Mutating a nanobody against a cyanobacterial HPt domain

The target is an HPt domain-containing protein from Cyanophyceae.

Target sequence: MSSNIPINLEYLNQISDGDEEFELELLNLFIEDAKQHLAVAEAAIKTQDFKTLEREAHHIKGSSGNVGAQTMQTVAYALEQQSLKQSLEEVPEKIESLKSYLQEIEVFVANR

Starting nanobody, numbered sequentially along the chain: EVQLVESGGGLVQAGGSLRLSCVASGITEHYYFQAWYRQPPGNERDWVATITSSRRYYADSVKGRFTVSRDNAKNTLYLQMNSLEPEDTATYYCWDFRSQIWGQGTLVTVSS

Co-folded model of the target and the binder:
């Protein structure tokens, strides 16, 4: 049950034409970027800065979709919608889910 | 800061051709990871083509019809689209994998 990765590997393989080294580079770039934006989003919770939270969620949603991280894309979309409603309901939980998914992807990259 | 601006979209008859451009600023490295994605009306954004310093990859649906290229002196990414079909109707986005940034998009409409 523990080998589930929140990346559509078939889609990622299509983008890279099967080049595993290239796939890992794409994932590493995505991870670094998502961590930075997620940190900004988390800080925005403390100040209830919904505009920043929306912007960061929108960014993570887009970058997630582009590399096949469909589960993260769905969570980022929900985070964006909560930000638009100016609601913190489930926002900390969504942030923690995104962190958890990134960690799973990091472990996957590290074991390849 | 990386910024991407797409242009060259428009209305074209089926069987026609268009060339899209994406002008990038703020990219300082010799190596470029860039791609074209497209979002058909009412659908999710989907991958079209990728270019690196040494390689070019294409989605099956555009192979043989589309060519991605880059003018490094102008920091400009191109998508030459030939034999266009109504199914190619979409907003086309360029994407930079290193910065995880995309542009505002340029609309391509292919009429039958």
């Amino acid at each position: 049950m523990s080998s589930n990765i929140p990346i559509n590997l078939e889609y990622l393989n299509q983008i890279s034409d099967g080049d595993e080294e290239f796939e890992l580079e794409l994932l590493n770039l995505f991870i670094e970027d998502a961590k930075q934006h997620l940190a900004v989003a988390e800080a925005a919770i403390k100040t209830q800065d919904f505009k920043t939270l929306e912007r960061e969620a929108h960014h993570i949603k887009g970058s997630s979709g582009n590399v096949g991280a469909q589960t993260m894309q769905t969570v980022a979309y929900a985070l964006e919608q909560q930000s638009l409603k100016q609601s913190l309901e489930e926002v900390p939980e969504k942030i923690e889910s995104l962190k958890s998914y990134l960690q799973e992807i990091e472990v996957f990259v590290a074991n390849r | 800061e990386v910024q991407l601006v797409e242009s060259g979209g428009g209305l074209v008859q089926a069987g026609g051709s268009l060339r899209l451009s994406c002008v990038a600023s703020g990219i300082t490295e010799h190596y470029y990871f860039q791609a074209w994605y497209r979002q058909p009306p009412g659908n999710e954004r989907d991958w079209v083509a990728t270019i690196t310093s040494s390689r070019r990859y294409y989605a099956d649906s555009v192979k043989g019809r589309f060519t991605v290229s880059r003018d490094n002196a102008k920091n400009t990414l191109y998508l030459q689209m030939n034999s266009l079909e109504p199914e190619d109707t979409a907003t086309y986005y360029c994407w930079d994998f290193r910065s995880q940034i995309w542009g505002q998009g340029t609309l391509v409409t292919v009429s039958s």

All structures and mutation effects here come from prediction, not measurement.

Under H30K/Y57F, the interface is predicted to become weaker than in the starting design, which remains the template. Binder His30, in CDR1, has no stable contact, while Tyr57, in CDR2, lies against target Ser16, Asp17 and Phe22. The mutant cannot be placed reliably on the target, so the contacts do not show whether the added charge or the lost hydroxyl is responsible.

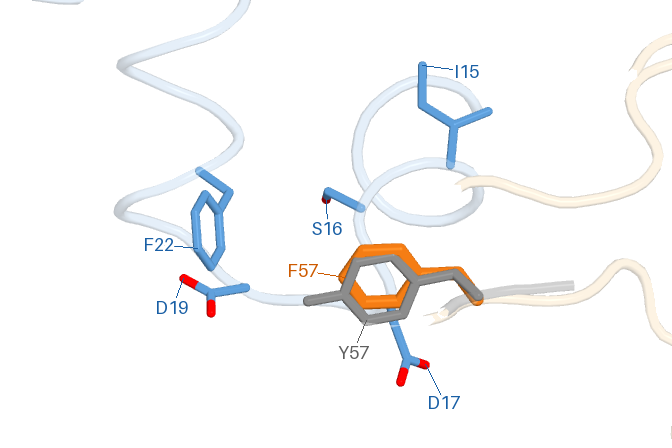
Y57F beside target Ser16, Asp17 and Phe22, with the old side chain gray, the new one orange and target residues blue. Throughout, dashed lines are the polar contacts of just the one model drawn; the discussion ignores those that don't recur across predictions.

What F33H/Y57F does is greatly boost predicted binding, and this mutant becomes the template. In CDR1, Phe33 touches target Phe22, Glu25, Leu26 and Leu29, whereas His33 keeps only Phe22. Binder Phe57 retains the tyrosine's partners and adds target Ile15, a nonpolar neighbor that may suit a ring without a hydroxyl. Binder Arg55 also gains a salt bridge to target Asp17, and binder Trp95 and Phe97 reach target Val67 and Phe22, respectively. Since Y57F also appears in the weaker mutant, its companion mutation evidently matters.

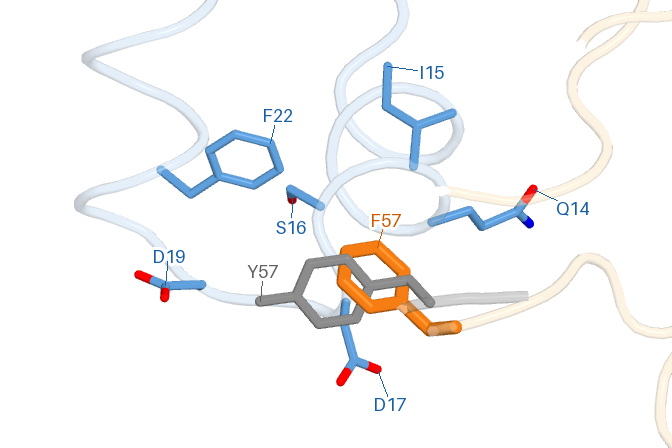
Y57F among target Ile15, Ser16, Asp17 and Phe22.

Carrying F57W/F97S, the modelled complex appears far less stable than the template and has no dependable arrangement. Tryptophan may be too bulky for the site by target Ile15 and Phe22. In CDR3, serine removes the ring that covers target Phe22 and Leu26. Either change could explain the loss.

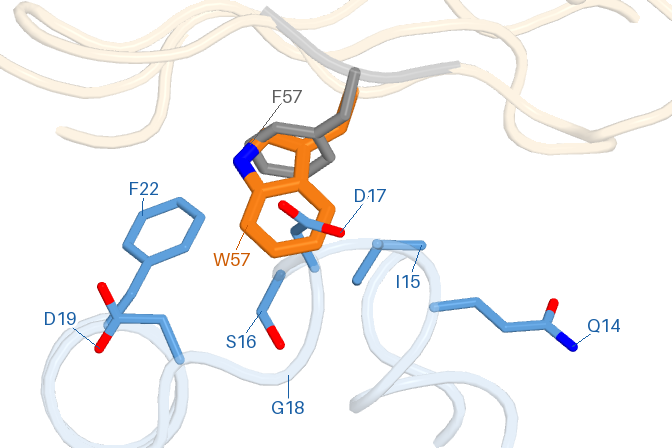
F57W laid onto the template's pose, near target Ile15, Asp17 and Phe22.

Against the target, the W95H/R98F mutant is predicted to perform far worse than the template. Binder Trp95 rests on target Asn66 and Val67, while binder Arg98 only grazes target Leu29. The mutant's placement is uncertain. Shrinking the broad indole to a polar imidazole seems the likelier cause, though the two mutations are not separated.

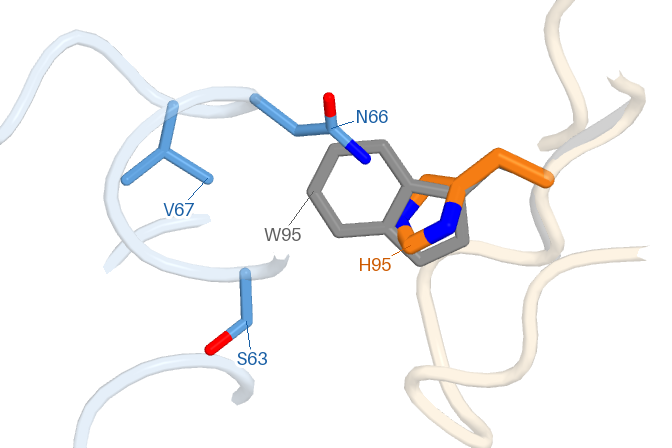
W95H laid onto the template's pose, near target Ser63, Asn66 and Val67.

Under T50L/S99H, the interface is expected to become much weaker, and no clear binding mode emerges. Binder Thr50, in CDR2, hydrogen-bonds to the backbone of target Ile15 and touches target Phe22. Leucine cannot make that bond and needs more room. Binder Ser99, in CDR3, only brushes target Asp33, so it probably has less to lose.

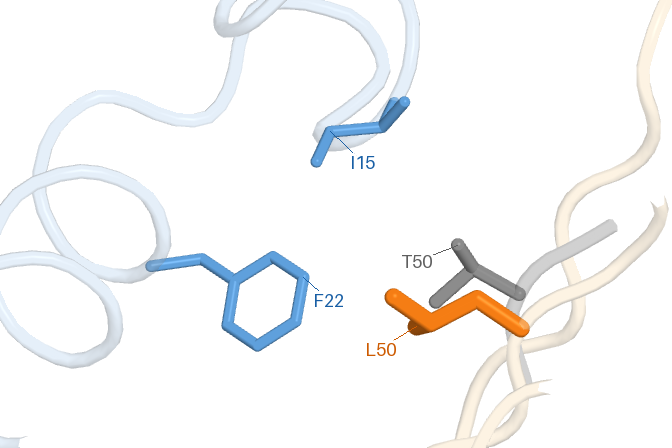
T50L beside target Ile15 and Phe22.

What R55Y/S99R does is reduce predicted binding. Arg55, in CDR2, forms salt bridges with target Asp17 and Asp19, but the neutral Tyr55 finds no lasting partner. Binder Arg99 stays as marginal to target Asp33 as the serine. Elsewhere, binder Glu44 gains a hydrogen bond to target Gln73, and binder Trp95 loses target Val67. Lost charge pairing with the acidic loop is a plausible cause.

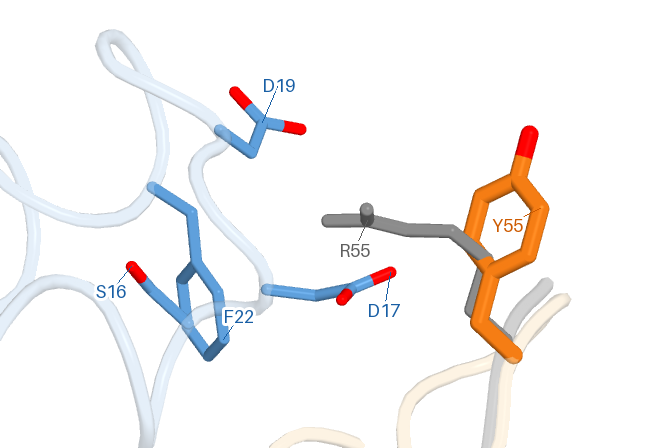
R55Y near target Asp17, Asp19 and Phe22.

Carrying T50K/Q100Y, the computed complex appears far less stable than the template, with no trustworthy orientation. Lysine replaces the small, hydrogen-bonding Thr50 with a long, charged chain beside nonpolar target Ile15 and Phe22. Tyrosine puts a large ring where Gln100, in CDR3, meets target Asp33. Both could crowd the interface.

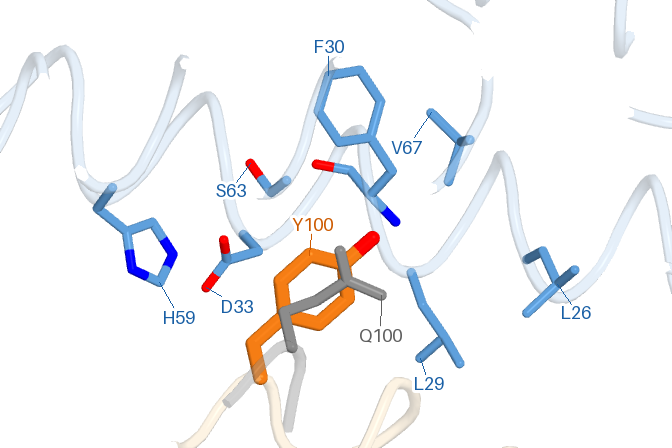
Q100Y near target Leu29, Phe30, Asp33 and His59.

Against the target, the Y31F/S99L mutant is predicted to perform on par with the template, which is kept. Neither ring at binder position 31 makes a persistent contact, and Leu99, like the serine, merely skims target Asp33. Binder Tyr32 gains a hydrogen bond to target Glu25, while binder Phe97 loses target Phe22. Both mutated positions seem peripheral here.

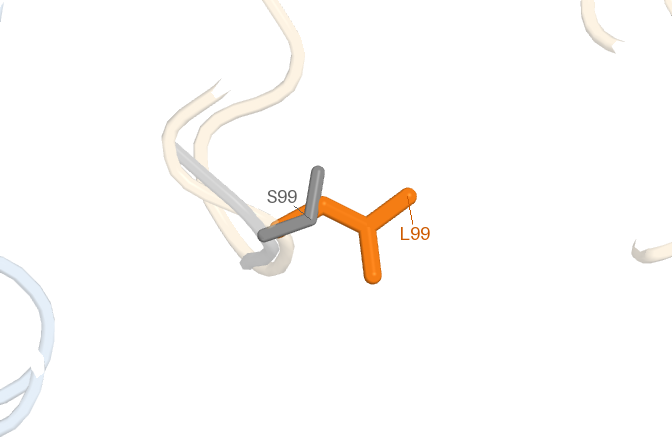
S99L, with no target residue close enough to be drawn.

Under H33V/S99A, the interface is predicted to become stronger, and this mutant is the new template. Binder Val33 keeps the histidine's contact with target Phe22, and binder Ala99 remains at the fringe of target Asp33. Binder Arg55 now leans on target Phe22 but gives up its salt bridge to Asp17. The bond from binder Thr50 to target Ile15 goes too, as does the contact of binder Trp95 with target Val67. A compact nonpolar valine may suit the target's ring, but the contacts do not readily explain the gain.

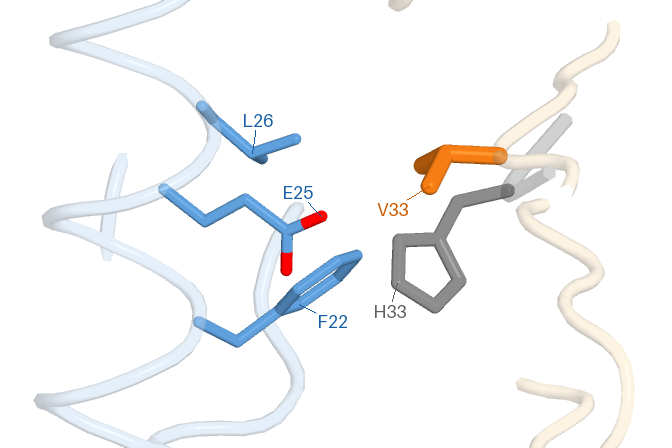
H33V beside target Phe22, Glu25 and Leu26.

What T50M/R55K does is sharply reduce predicted binding, leaving the docking unresolved. Binder Thr50 and Arg55 both touch target Phe22, and the arginine pairs with target Asp19. Lysine keeps the charge but lacks the flat guanidinium group. Methionine, like leucine and lysine before it, enlarges position 50, which suggests limited space there.

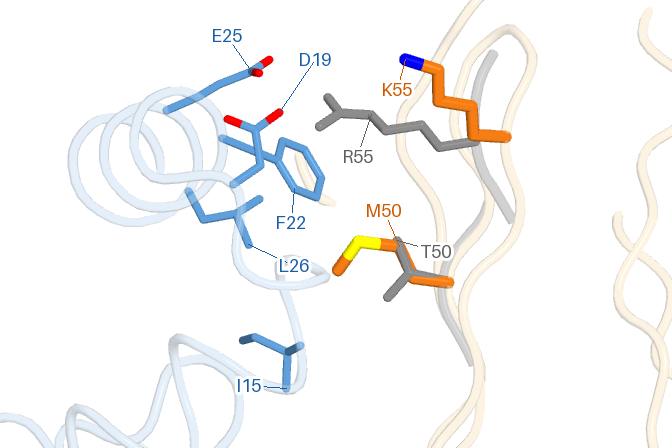
T50M/R55K laid onto the template's pose, near target Ile15, Asp19 and Phe22.

Carrying R55N/F57L, the modelled complex appears much less stable than the template. The short, neutral Asn55 loses the arginine's hold on target Asp19 and Phe22. Binder Leu57 still meets target Ser16, Asp17 and Phe22 but no longer reaches Ile15. Framework residues Asp46 and Trp47 also lose their hydrogen bonds to target Tyr11, so the disturbance seems to spread beyond CDR2.

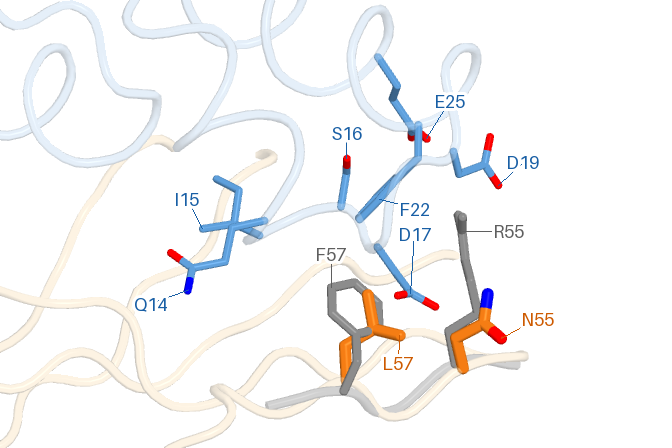
R55N/F57L near target Ile15, Asp17, Asp19 and Phe22.

Against the target, the F97S/A99R mutant is expected to perform far worse than the template, and its position is poorly defined. Serine removes the ring that binder Phe97 sets against target Leu26, whereas binder Ala99 hardly meets the target. Both mutants containing F97S fall steeply, which points toward lost hydrophobic packing without isolating it.

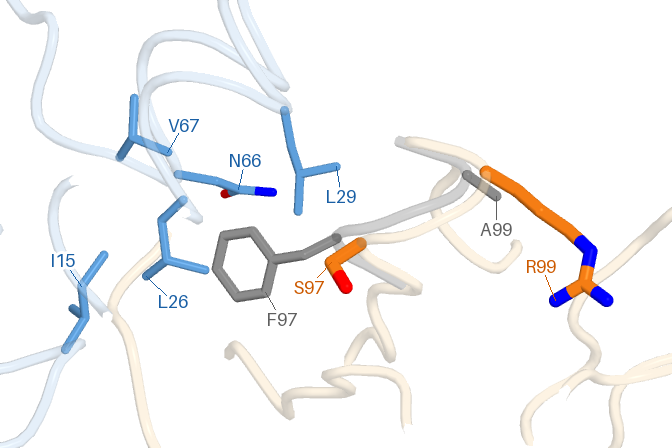
F97S/A99R laid onto the template's pose, near target Leu26, Leu29 and Val67.

Under V33M/R98L, the interface is predicted to become far weaker, with no reliable geometry. Methionine may fit against target Phe22 less neatly than valine, although size alone is a doubtful explanation because phenylalanine and histidine both dock there. Binder Arg98 scarcely reaches target Leu29, yet both mutants that make it hydrophobic fare badly. Its charge may help near target Glu25, its salt-bridge partner in the starting design.

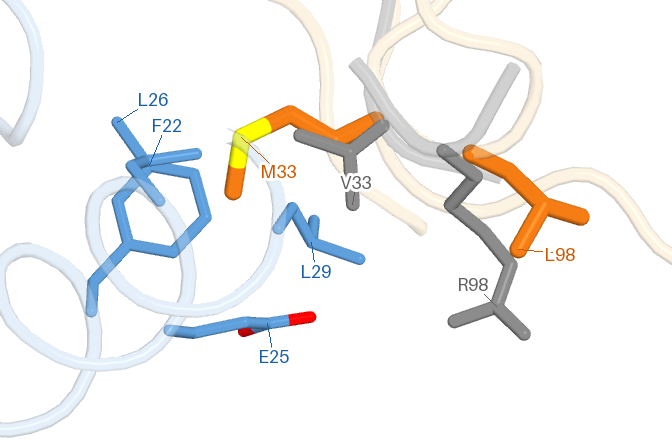
V33M/R98L laid onto the template's pose, near target Phe22, Glu25 and Leu29.

What R55G/F57Y does is greatly reduce predicted binding, and the mutant finds no settled position. Glycine removes the side chain that engages target Asp19 and Phe22, and may loosen CDR2. Tyrosine returns a hydroxyl to the ring beside target Ile15. The starting design docks with Tyr57, so that reversion seems unlikely to be the whole explanation.

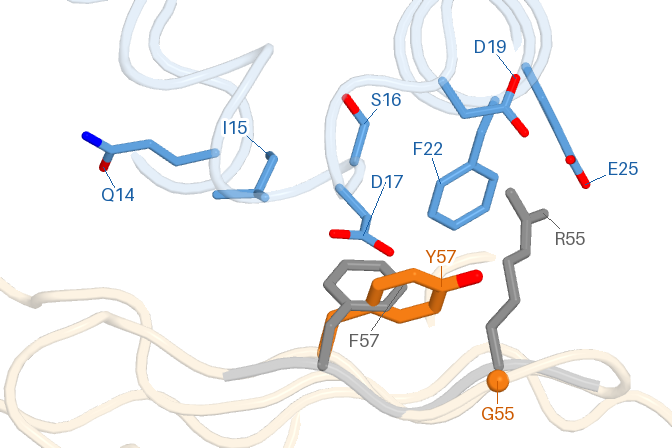
R55G/F57Y laid onto the template's pose, near target Ile15, Asp19 and Phe22.

Carrying R55L/F57R, the computed complex appears far less stable than the template. Binder Leu55 only brushes target Ser16 and Asp19. Binder Arg57 forms a salt bridge with target Asp17 and a hydrogen bond to the backbone of target Gln14, but loses the phenylalanine's packing against Ile15, Ser16 and Phe22. The framework again lets go of target Tyr11. The new polar bonds apparently cannot cover these losses.

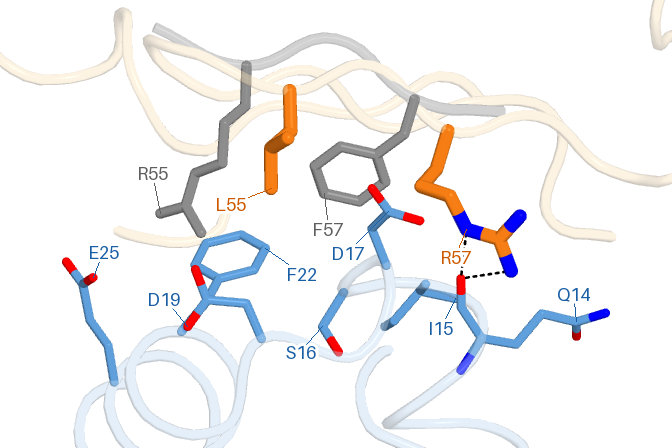
R55L/F57R near target Gln14, Asp17, Asp19 and Phe22.

Against the target, the F57L/Q100K mutant is predicted to perform much worse than the template. Binder Leu57 again misses target Ile15. Binder Lys100 keeps the glutamine's contact with target Asp33 and adds a salt bridge to Glu32, while framework Trp102 loses target His59. An added ion pair seems a poor exchange for aromatic packing here too.

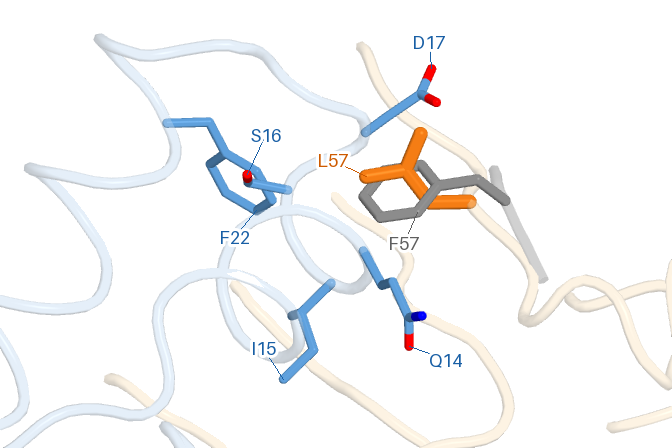
F57L among target Ile15, Ser16, Asp17 and Phe22.

The best design is the template carrying F33V/Y57F/S99A relative to the start. It is predicted to bind far better than the starting nanobody, and its interface is modelled with confidence.

Final sequence: EVQLVESGGGLVQAGGSLRLSCVASGITEHYYVQAWYRQPPGNERDWVATITSSRRFYADSVKGRFTVSRDNAKNTLYLQMNSLEPEDTATYYCWDFRAQIWGQGTLVTVSS

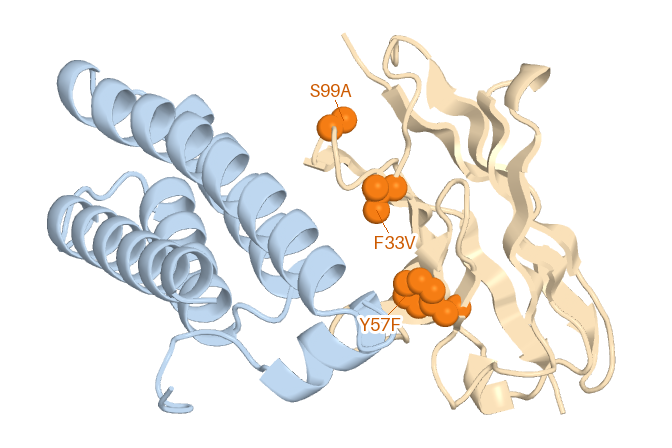
The whole final complex, with the target pale blue, the binder pale orange and the F33V/Y57F/S99A side chains as orange spheres.

The predictions favor a binder that surrounds target Phe22, here with Val33, Thr50, Thr52, Arg55 and Phe57. They point to compact side chains at binder positions 33 and 50, an arginine at 55 that pairs with target Asp19, and a phenylalanine at 57 that reaches target Ile15. In CDR3 they favor keeping the aromatics, with Trp95 on target Ser63 and Asn66 and Phe97 on target Leu26, along with Gln100 beside target Asp33.

The framework carries contacts too, though none is tested by mutation: Asp46 and Trp47 bond to target Tyr11, Tyr37 bonds to the backbone of target Asn66, and Trp102 covers target His59 and Gly62. Binder Tyr31 bonds to target Glu25 in the final model, but phenylalanine there is tolerated in an earlier template, as is leucine at 99.

Because every mutant carries two mutations, preferences at single positions remain inferences. Taken together, the predictions argue against enlarging binder Thr50, replacing Arg55 or Phe57, shrinking Trp95 or Phe97, making Arg98 hydrophobic, or trading aromatic packing for a new salt bridge.